# Nanobody mutations against a bacterial cyclase

The site on this bacterial cyclase asks a binder to handle two kinds of chemistry side by side. Hydrophobic side chains from strands and a neighbouring helix form a nonpolar patch, while the helices also carry glutamates, which are costly to bury without a polar partner.

Target sequence: MQVTAKVTIQNATYEAWYDFFLSYADRRGNFVKNEKVEKISSNEAKVSFEIIDLEGLTELSASKEIIEKEAEMGVATEII

Starting nanobody: EVQLVESGGGLVQPGGSLRLSCAASGFLGPFSVLSWVRQAPGKGLEWVADIIVGLGITYYVDSVKGRFTISRDNAKKSLYLQMNSLRAEDTAVYYCARAVRLSPDERRLLHRGQGTLVTVSS

In silico complex, binder last:
Amino acid sequence: MQVTAKVTIQNATYEAWYDFFLSYADRRGNFVKNEKVEKISSNEAKVSFEIIDLEGLTELSASKEIIEKEAEMGVATEII
Amino acid sequence: EVQLVESGGGLVQPGGSLRLSCAASGFLGPFSVLSWVRQAPGKGLEWVADIIVGLGITYYVDSVKGRFTISRDNAKKSLYLQMNSLRAEDTAVYYCARAVRLSPDERRLLHRGQGTLVTVSS
Repeated sequence: MQVTAKVTIQNATYEAWYDFFLSYADRRGNFVKNEKVEKISSNEAKVSFEIIDLEGLTELSASKEIIEKEAEMGVATEII
Repeated sequence: EVQLVESGGGLVQPGGSLRLSCAASGFLGPFSVLSWVRQAPGKGLEWVADIIVGLGITYYVDSVKGRFTISRDNAKKSLYLQMNSLRAEDTAVYYCARAVRLSPDERRLLHRGQGTLVTVSS
């Protein structure tokens, strides 16, 4: 399943978010492939990927560390 | 912090309908799983239905397929369970939850509300 998402970042910069996003790339790579990240602005990114394991992705998204970091940075992700 | 508040439970006759609501607050990403689970008197928790927030993909336990519909209003951040053709065995406390799938019929609950009682009786 191919997905494109808009990421908005309220309490941090794109660069801080991207560093965090990369920090769990190995874990994410078990569940998605062909990932592309585009910087739109200092507070917005566009991410696209193919989901290869939806259940694993939903479990990863439930991890406490990721939830807390996204809340701290004010990250909102919208599938477009 | 995710907070979940259920409402809409009550007494209804067999064959009747009821709509449960859940106000969900806090940060929920597009791949979050929101669920309805239920607990009949003296029994364990039973998973009923899921929705994946941003994708709108739904799953149901076999015993409610064709009778229950899970849905979400993303703008209001509300989760619903429309229950039709209710039966006595649907009597339970219903919980709205954020969950992780363990098996086809089992979920691990990360957060849940206090529950709303549904009684199906003549």

Numbering is sequential along each chain and follows no antibody scheme. All structures and binding outcomes here are predicted rather than measured.

At the start, the binder's P30 and F31 in CDR1 and I52 and L55 in CDR2 cover the nonpolar patch, which includes target F49, L54, L57 and I79. Binder F27 rests on target A71, and CDR3 reaches target E55, E59 and I67. Each trial mutates the best design so far, and only improvements are carried forward.

## Trial 1: F27M and F31I

Relative to the starting design, F27M with F31I is predicted to make the nanobody a poorer binder. In CDR1, position 27 moves from target A71 to A76. I31 keeps target L57 and T58 but loses F49, I79 and the backbone hydrogen bond to S61, and binder I52 leaves target T58. Isoleucine may be too short to span the patch, though either mutation could contribute.

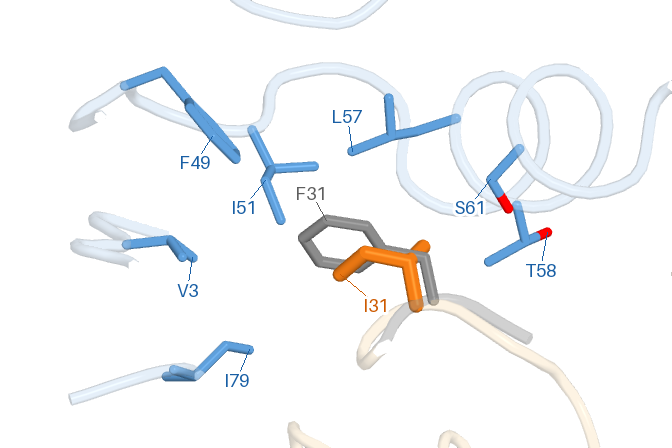
F31I, with the old side chain in gray, the new one in orange, and target residues including F49, L57, T58 and I79 in blue. Each close-up shows one of several predicted models, with close polar atoms joined by dashes; the text goes by what most predictions agree on, which may be fewer bonds.

## Trial 2: G54I

Swapping in G54I is expected to leave a weaker binder. This CDR2 glycine only grazes target I79, whereas isoleucine lies against T77 and I79. Binder F27 gains target I67, but P30 and F31 both lose target I79, and F31 loses its hydrogen bond to target S61. The added bulk appears to displace CDR1 from the strand.

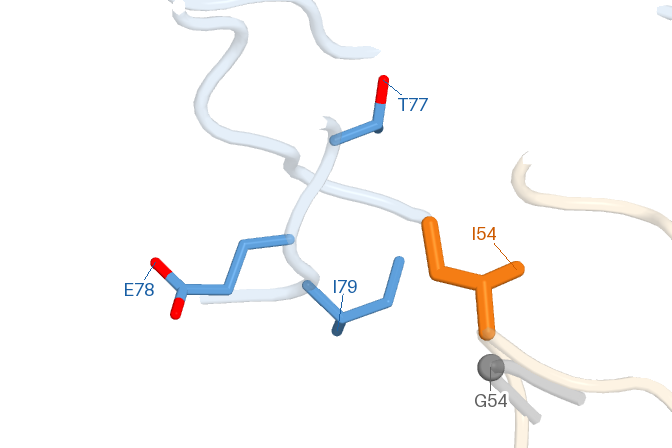
G54I beside target T77, E78 and I79.

## Trial 3: F31N

The predicted consequence of F31N is greatly weakened binding. Phenylalanine contacts target F49, L57, T58 and I79, while the asparagine variant cannot be placed reliably on the target. A small polar amide is presumably a poor substitute for a ring among these mostly nonpolar neighbours.

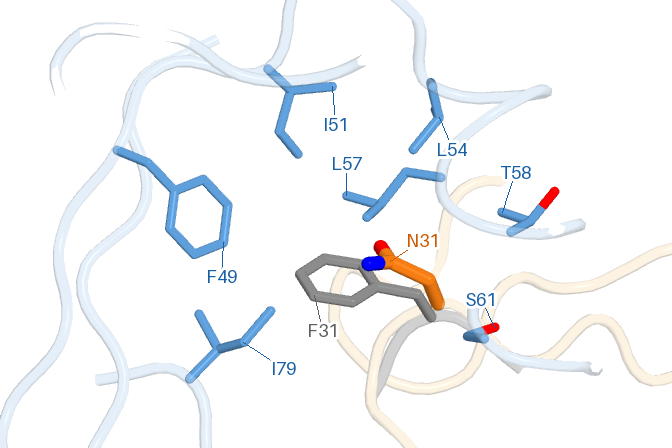
F31N laid onto the earlier design's pose, near target F49, L57, T58 and I79.

## Trial 4: F27H

With F27H, the nanobody is modelled to bind more tightly. Phenylalanine contacts only target A71, but histidine sits against I67, E70 and A71 and hydrogen-bonds to E70. A smaller, polar ring may suit this partly charged helix better than a phenyl group does. F27H is carried forward.

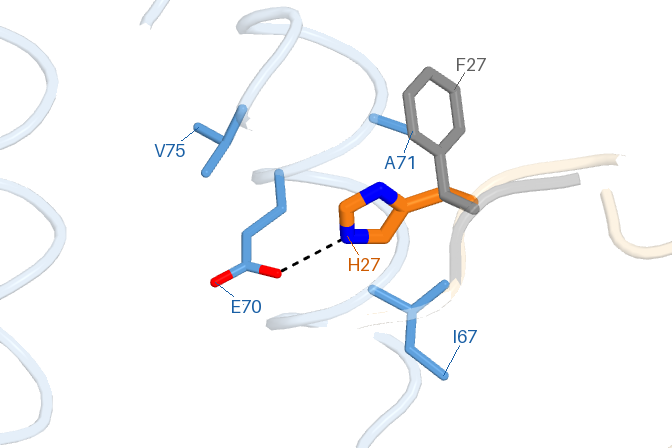
F27H beside target I67, E70, A71 and V75.

## Trial 5: F31Y and G54F

Versus the best design so far, the variant with F31Y and G54F is predicted to be much the weaker binder. It has no dependable pose, so its contacts are unknown. The tyrosine hydroxyl may fit badly where F31 meets target F49 and L57, or a ring replacing G54 may crowd target I79. The trial cannot separate these possibilities.

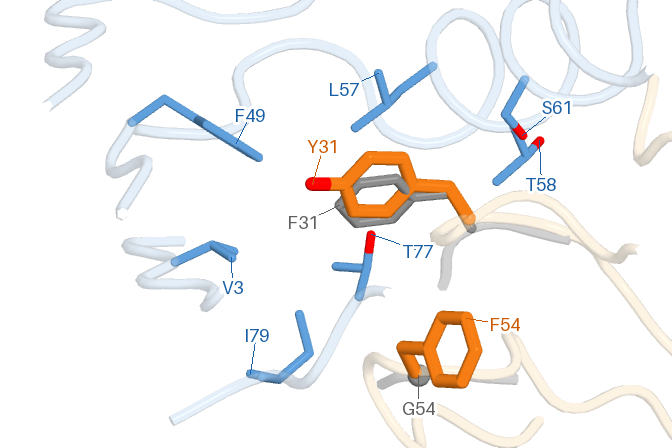
F31Y and G54F with target F49, L57, T77 and I79.

## Trial 6: S32I and R101Q

Relative to the best design so far, S32I with R101Q makes a far poorer binder in the prediction. Beforehand, S32 in CDR1 brushes target S61, and R101 in CDR3 forms a salt bridge with target E55. Afterwards, the binder's placement is uncertain. Lost charge pairing, extra bulk beside the helix or both could be responsible.

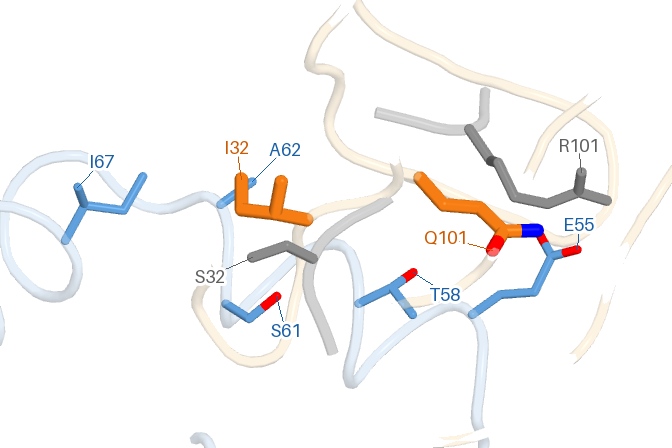
R101Q and S32I laid onto the earlier design's pose, near target E55, T58 and S61.

## Trial 7: H27R and F31V

Swapping in H27R and F31V is expected to leave a much weaker binder. Arginine trades histidine's helix contacts for target G74 and a hydrogen bond to the V75 backbone. Valine retains only target L57 and T58, and binder I52 loses target T58. The reduced reach at position 31 resembles trial 1, again alongside a second mutation.

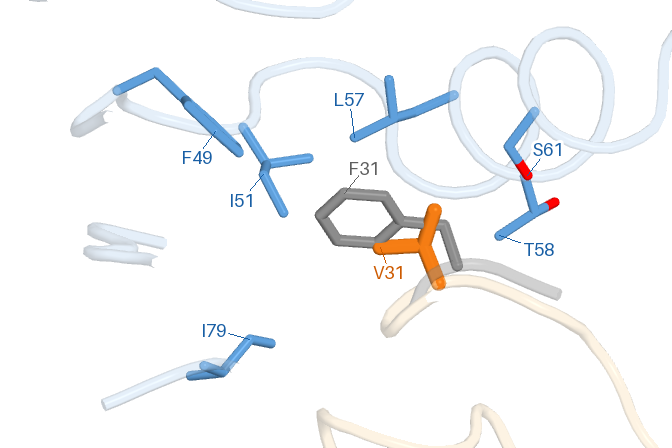
F31V among target F49, L57, T58 and I79.

## Trial 8: R107H

The computed consequence of R107H is essentially preserved binding. Neither residue at this CDR3 position keeps a consistent contact with the target. The neighbouring binder R108 gains a salt bridge with target E59, without evident benefit. The mutation is not kept.

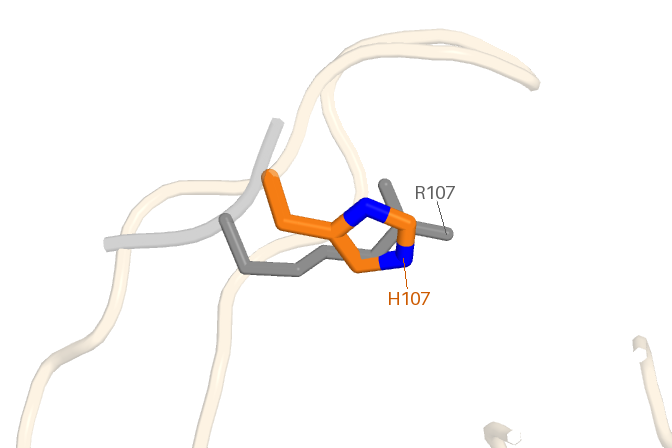
R107H, with no target residue close enough to be drawn.

## Trial 9: S32A and D105G

With S32A and D105G, the nanobody is predicted to bind much like the best design so far. Alanine skims target S61 as serine does, and position 105 in CDR3 has no lasting target contact either way. Binder R98 loses target I67. The serine hydroxyl and aspartate charge seem dispensable, but neither mutation is kept.

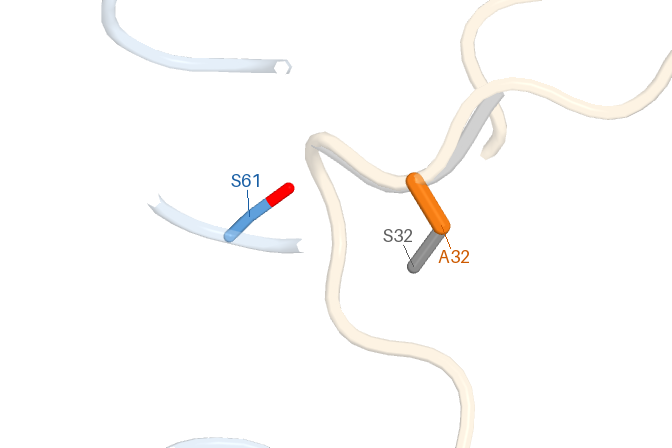
S32A beside target S61.

## Trial 10: L55F

Versus the best design so far, the L55F variant is modelled as the weaker binder. Leucine in CDR2 contacts target M1, L54 and I79, and phenylalanine exchanges L54 for V3. Binder F31 meanwhile shifts from target I79 to L54. The larger side chain seems to disturb how the two loops share the patch.

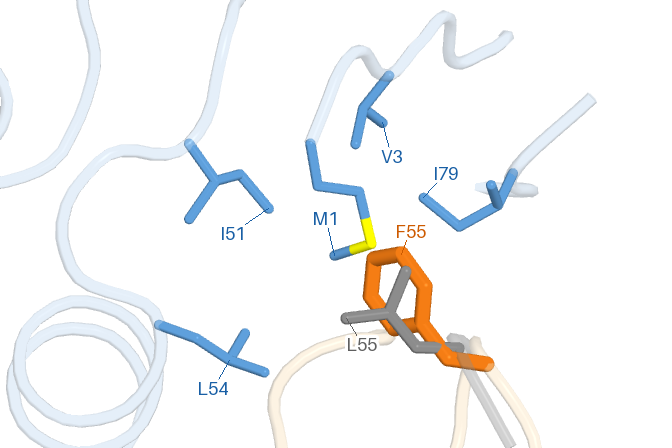
L55F among target M1, V3, L54 and I79.

## Trial 11: F31R

Relative to the best design so far, F31R is predicted to make a far poorer binder. The ring that lies against target F49, L57 and I79 is gone, and no credible pose emerges. Arginine has ample length, but burying its charge among these side chains would likely be costly.

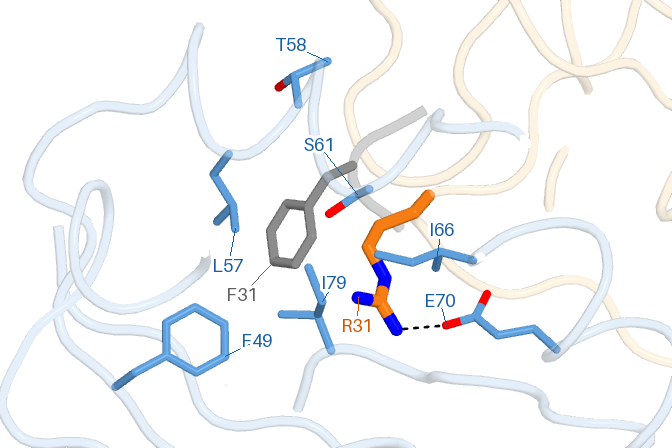
F31R with target F49, L57, E70 and I79.

## Trial 12: H27I and S32T

Swapping in H27I and S32T is expected to leave an about equally good binder. Isoleucine gives up histidine's contacts with target I67, E70 and A71, including the hydrogen bond, while threonine stays marginally in touch with target S61. The contacts do not explain the tie. It suggests that the gain in trial 4 may owe something to removing phenylalanine. H27 and S32 stay.

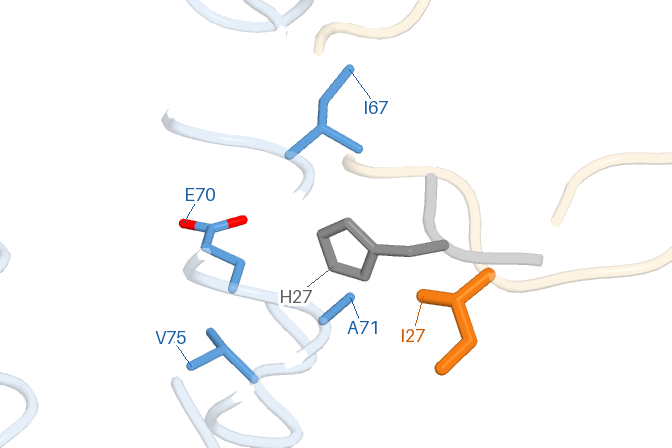
H27I beside target I67, E70, A71 and V75.

## Trial 13: V100T and L102P

The predicted consequence of V100T with L102P is strengthened binding. In CDR3, V100 simply rests on target E59. T100 makes a backbone hydrogen bond to target T58, pairs backbone to backbone with E59 and contacts A62. P102 lies against target E55 and T58, where leucine has no stable contact.

Binder R101 adds a salt bridge with target E59, although F31 loses its bond to target S61 and R98 leaves target I67. Proline restricts the backbone and may help seat the loop along the helix, but neither mutation is tested alone. Both are carried forward.

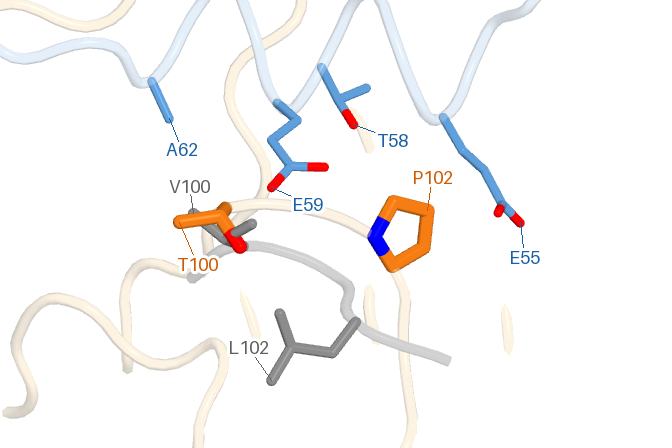
V100T and L102P beside target E55, T58, E59 and A62.

## Trial 14: G54Y and I57T

With G54Y and I57T, the nanobody is modelled to bind far more loosely. In CDR2, tyrosine makes only glancing contact with target T77 and I79, and threonine loses isoleucine's contact with target M1. Binder F31 and L55 both come off target I79. As in trial 2, bulk replacing G54 may displace its neighbours, though I57T could share the cost.

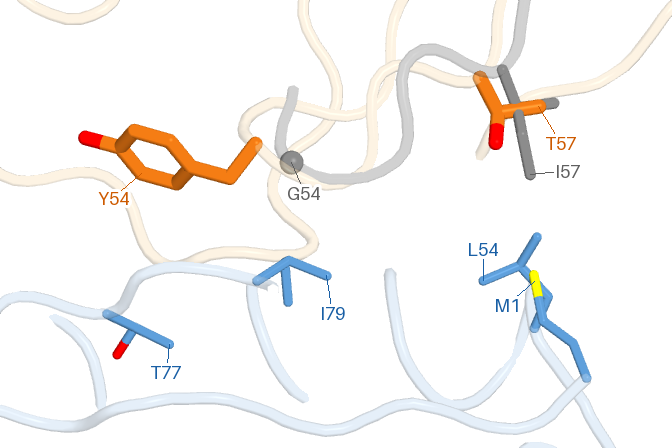
G54Y and I57T with target M1, L54, T77 and I79.

## Trial 15: S103R and L109I

Versus the best design so far, the variant with S103R and L109I is predicted to be the stronger binder. In CDR3, S103 has no regular target partner, whereas arginine forms a salt bridge with target E55. Position 109 makes no sustained contact before or after, and binder R98 regains target I67. The new charge pair is a plausible explanation, but an indirect effect of L109I remains possible. Both are carried forward.

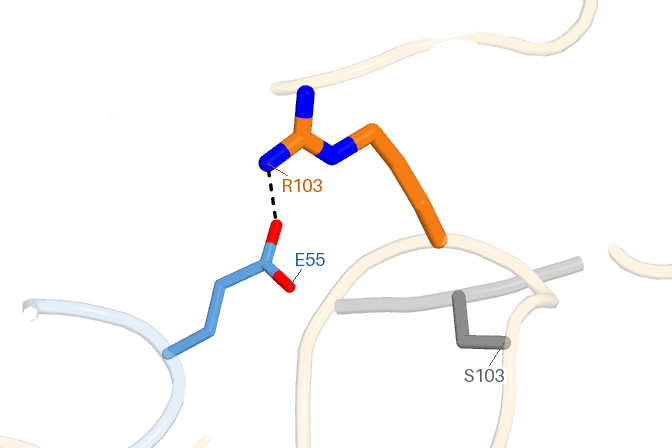
S103R beside target E55.

## Trial 16: V33L and R101S

Relative to the best design so far, V33L with R101S is computed to make a poorer binder. Serine hydrogen-bonds to target E59 but cannot reproduce arginine's salt bridges with E55 and E59. In CDR1, leucine only brushes target T58, against which valine sits closely.

Binder R103 gains packing against target E55 and a salt bridge with E59. Binder H27 loses packing against target E70 and A71, and F31 trades its packing against target T58 for a backbone hydrogen bond. The new contacts apparently fail to offset the losses across both loops.

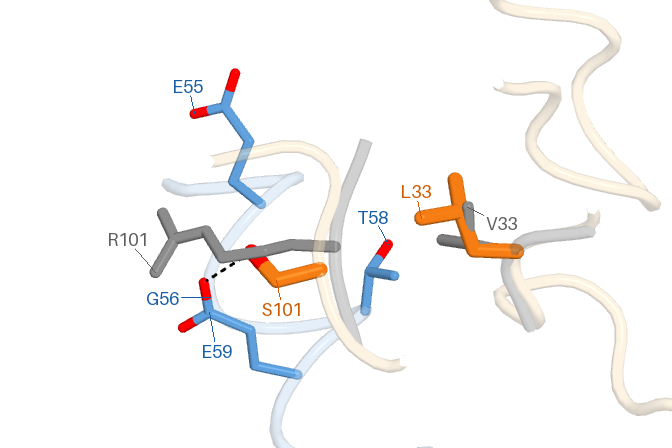
R101S and V33L beside target E55, T58 and E59.

## Trial 17: H27F and T100V

Swapping in H27F and T100V, both starting residues, is expected to leave a much weaker binder. Phenylalanine loses histidine's helix contacts and just reaches target V75. Valine rests on target E59 without threonine's backbone hydrogen bonds or A62 contact. Binder R101 loses its salt bridge with target E59 and packing against E55, and R98 leaves target I67, though F31 regains its bond to target S61. At least one of H27 and T100 appears to matter, even with P102 present.

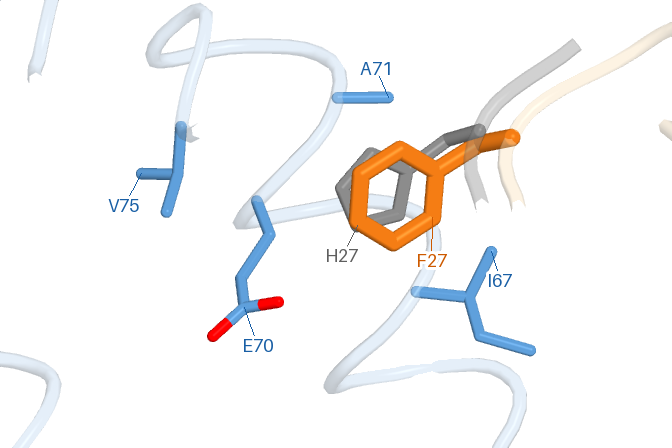
H27F beside target I67, E70, A71 and V75.

## Trial 18: F31V and I57V

The modelled consequence of F31V with I57V is weakened binding. F31 now spans target F49, I51, L57, T58 and I79, of which valine keeps only L57 and T58. Binder position 57 is peripheral, lightly touching target M1 and L54 before and M1 after. The contacts point toward the missing ring, although its effect is not isolated.

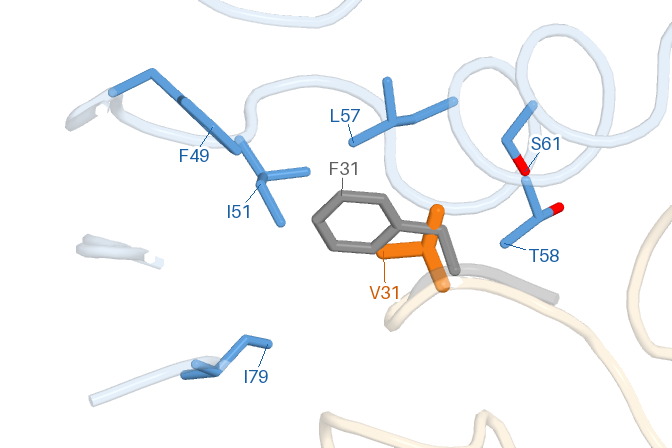
F31V among target F49, I51, L57, T58 and I79.

## Trial 19: L55W

With L55W, the nanobody is predicted to bind far more loosely. Tryptophan keeps target M1 and I79, adds V3 and I51, and loses L54, which binder F31 picks up. As with L55F, an aromatic side chain reaches toward the strands and leaves the helix. Leucine's shape seems to matter more here than added hydrophobic surface.

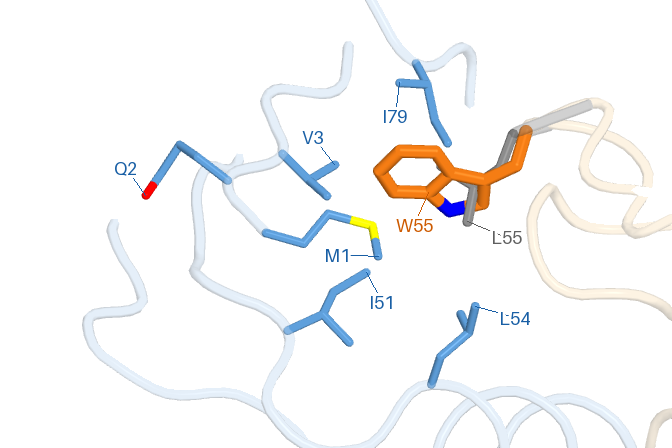
L55W among target M1, V3, I51, L54 and I79.

## The resulting design

The best design overall comes from trial 15 and carries F27H, V100T, L102P, S103R and L109I. It is predicted to bind far better than the starting nanobody, and its interface is modelled with confidence.

Final sequence: EVQLVESGGGLVQPGGSLRLSCAASGHLGPFSVLSWVRQAPGKGLEWVADIIVGLGITYYVDSVKGRFTISRDNAKKSLYLQMNSLRAEDTAVYYCARATRPRPDERRILHRGQGTLVTVSS

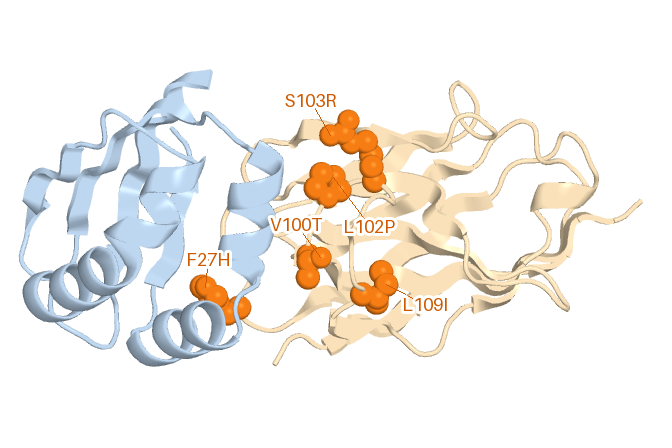
The whole final complex, with the target in pale blue, the binder in pale orange and side chains that differ from the start as orange spheres.

## What this target wants from a binder

On the nonpolar patch, the predictions favor a close hydrophobic fit. Binder F31 spans target F49, I51, L57, T58 and I79, while binder L55 covers target M1, L54 and I79, with the binder's P30, V33 and I52 alongside. Every variant that replaces F31, enlarges L55 or adds bulk at G54 fares worse.

Along the acidic helix, the predictions favor a closely seated, positively charged CDR3. T100 supplies backbone hydrogen bonds, P102 lies against the helix, R101 pairs with target E55 and E59, and R103 also pairs with E55. Near target E70, histidine is preferred to phenylalanine at binder position 27, though the tie with an isoleucine variant suggests that its hydrogen bond is optional. Binder positions 105 and 107 tolerate the mutations tried, and position 32 accepts small side chains.

The predictions argue against polar, charged or shorter aliphatic residues at binder position 31, aromatic rings at 55 and bulky side chains at 54. They also disfavor removing the charge at 101, although that evidence comes only from paired mutations.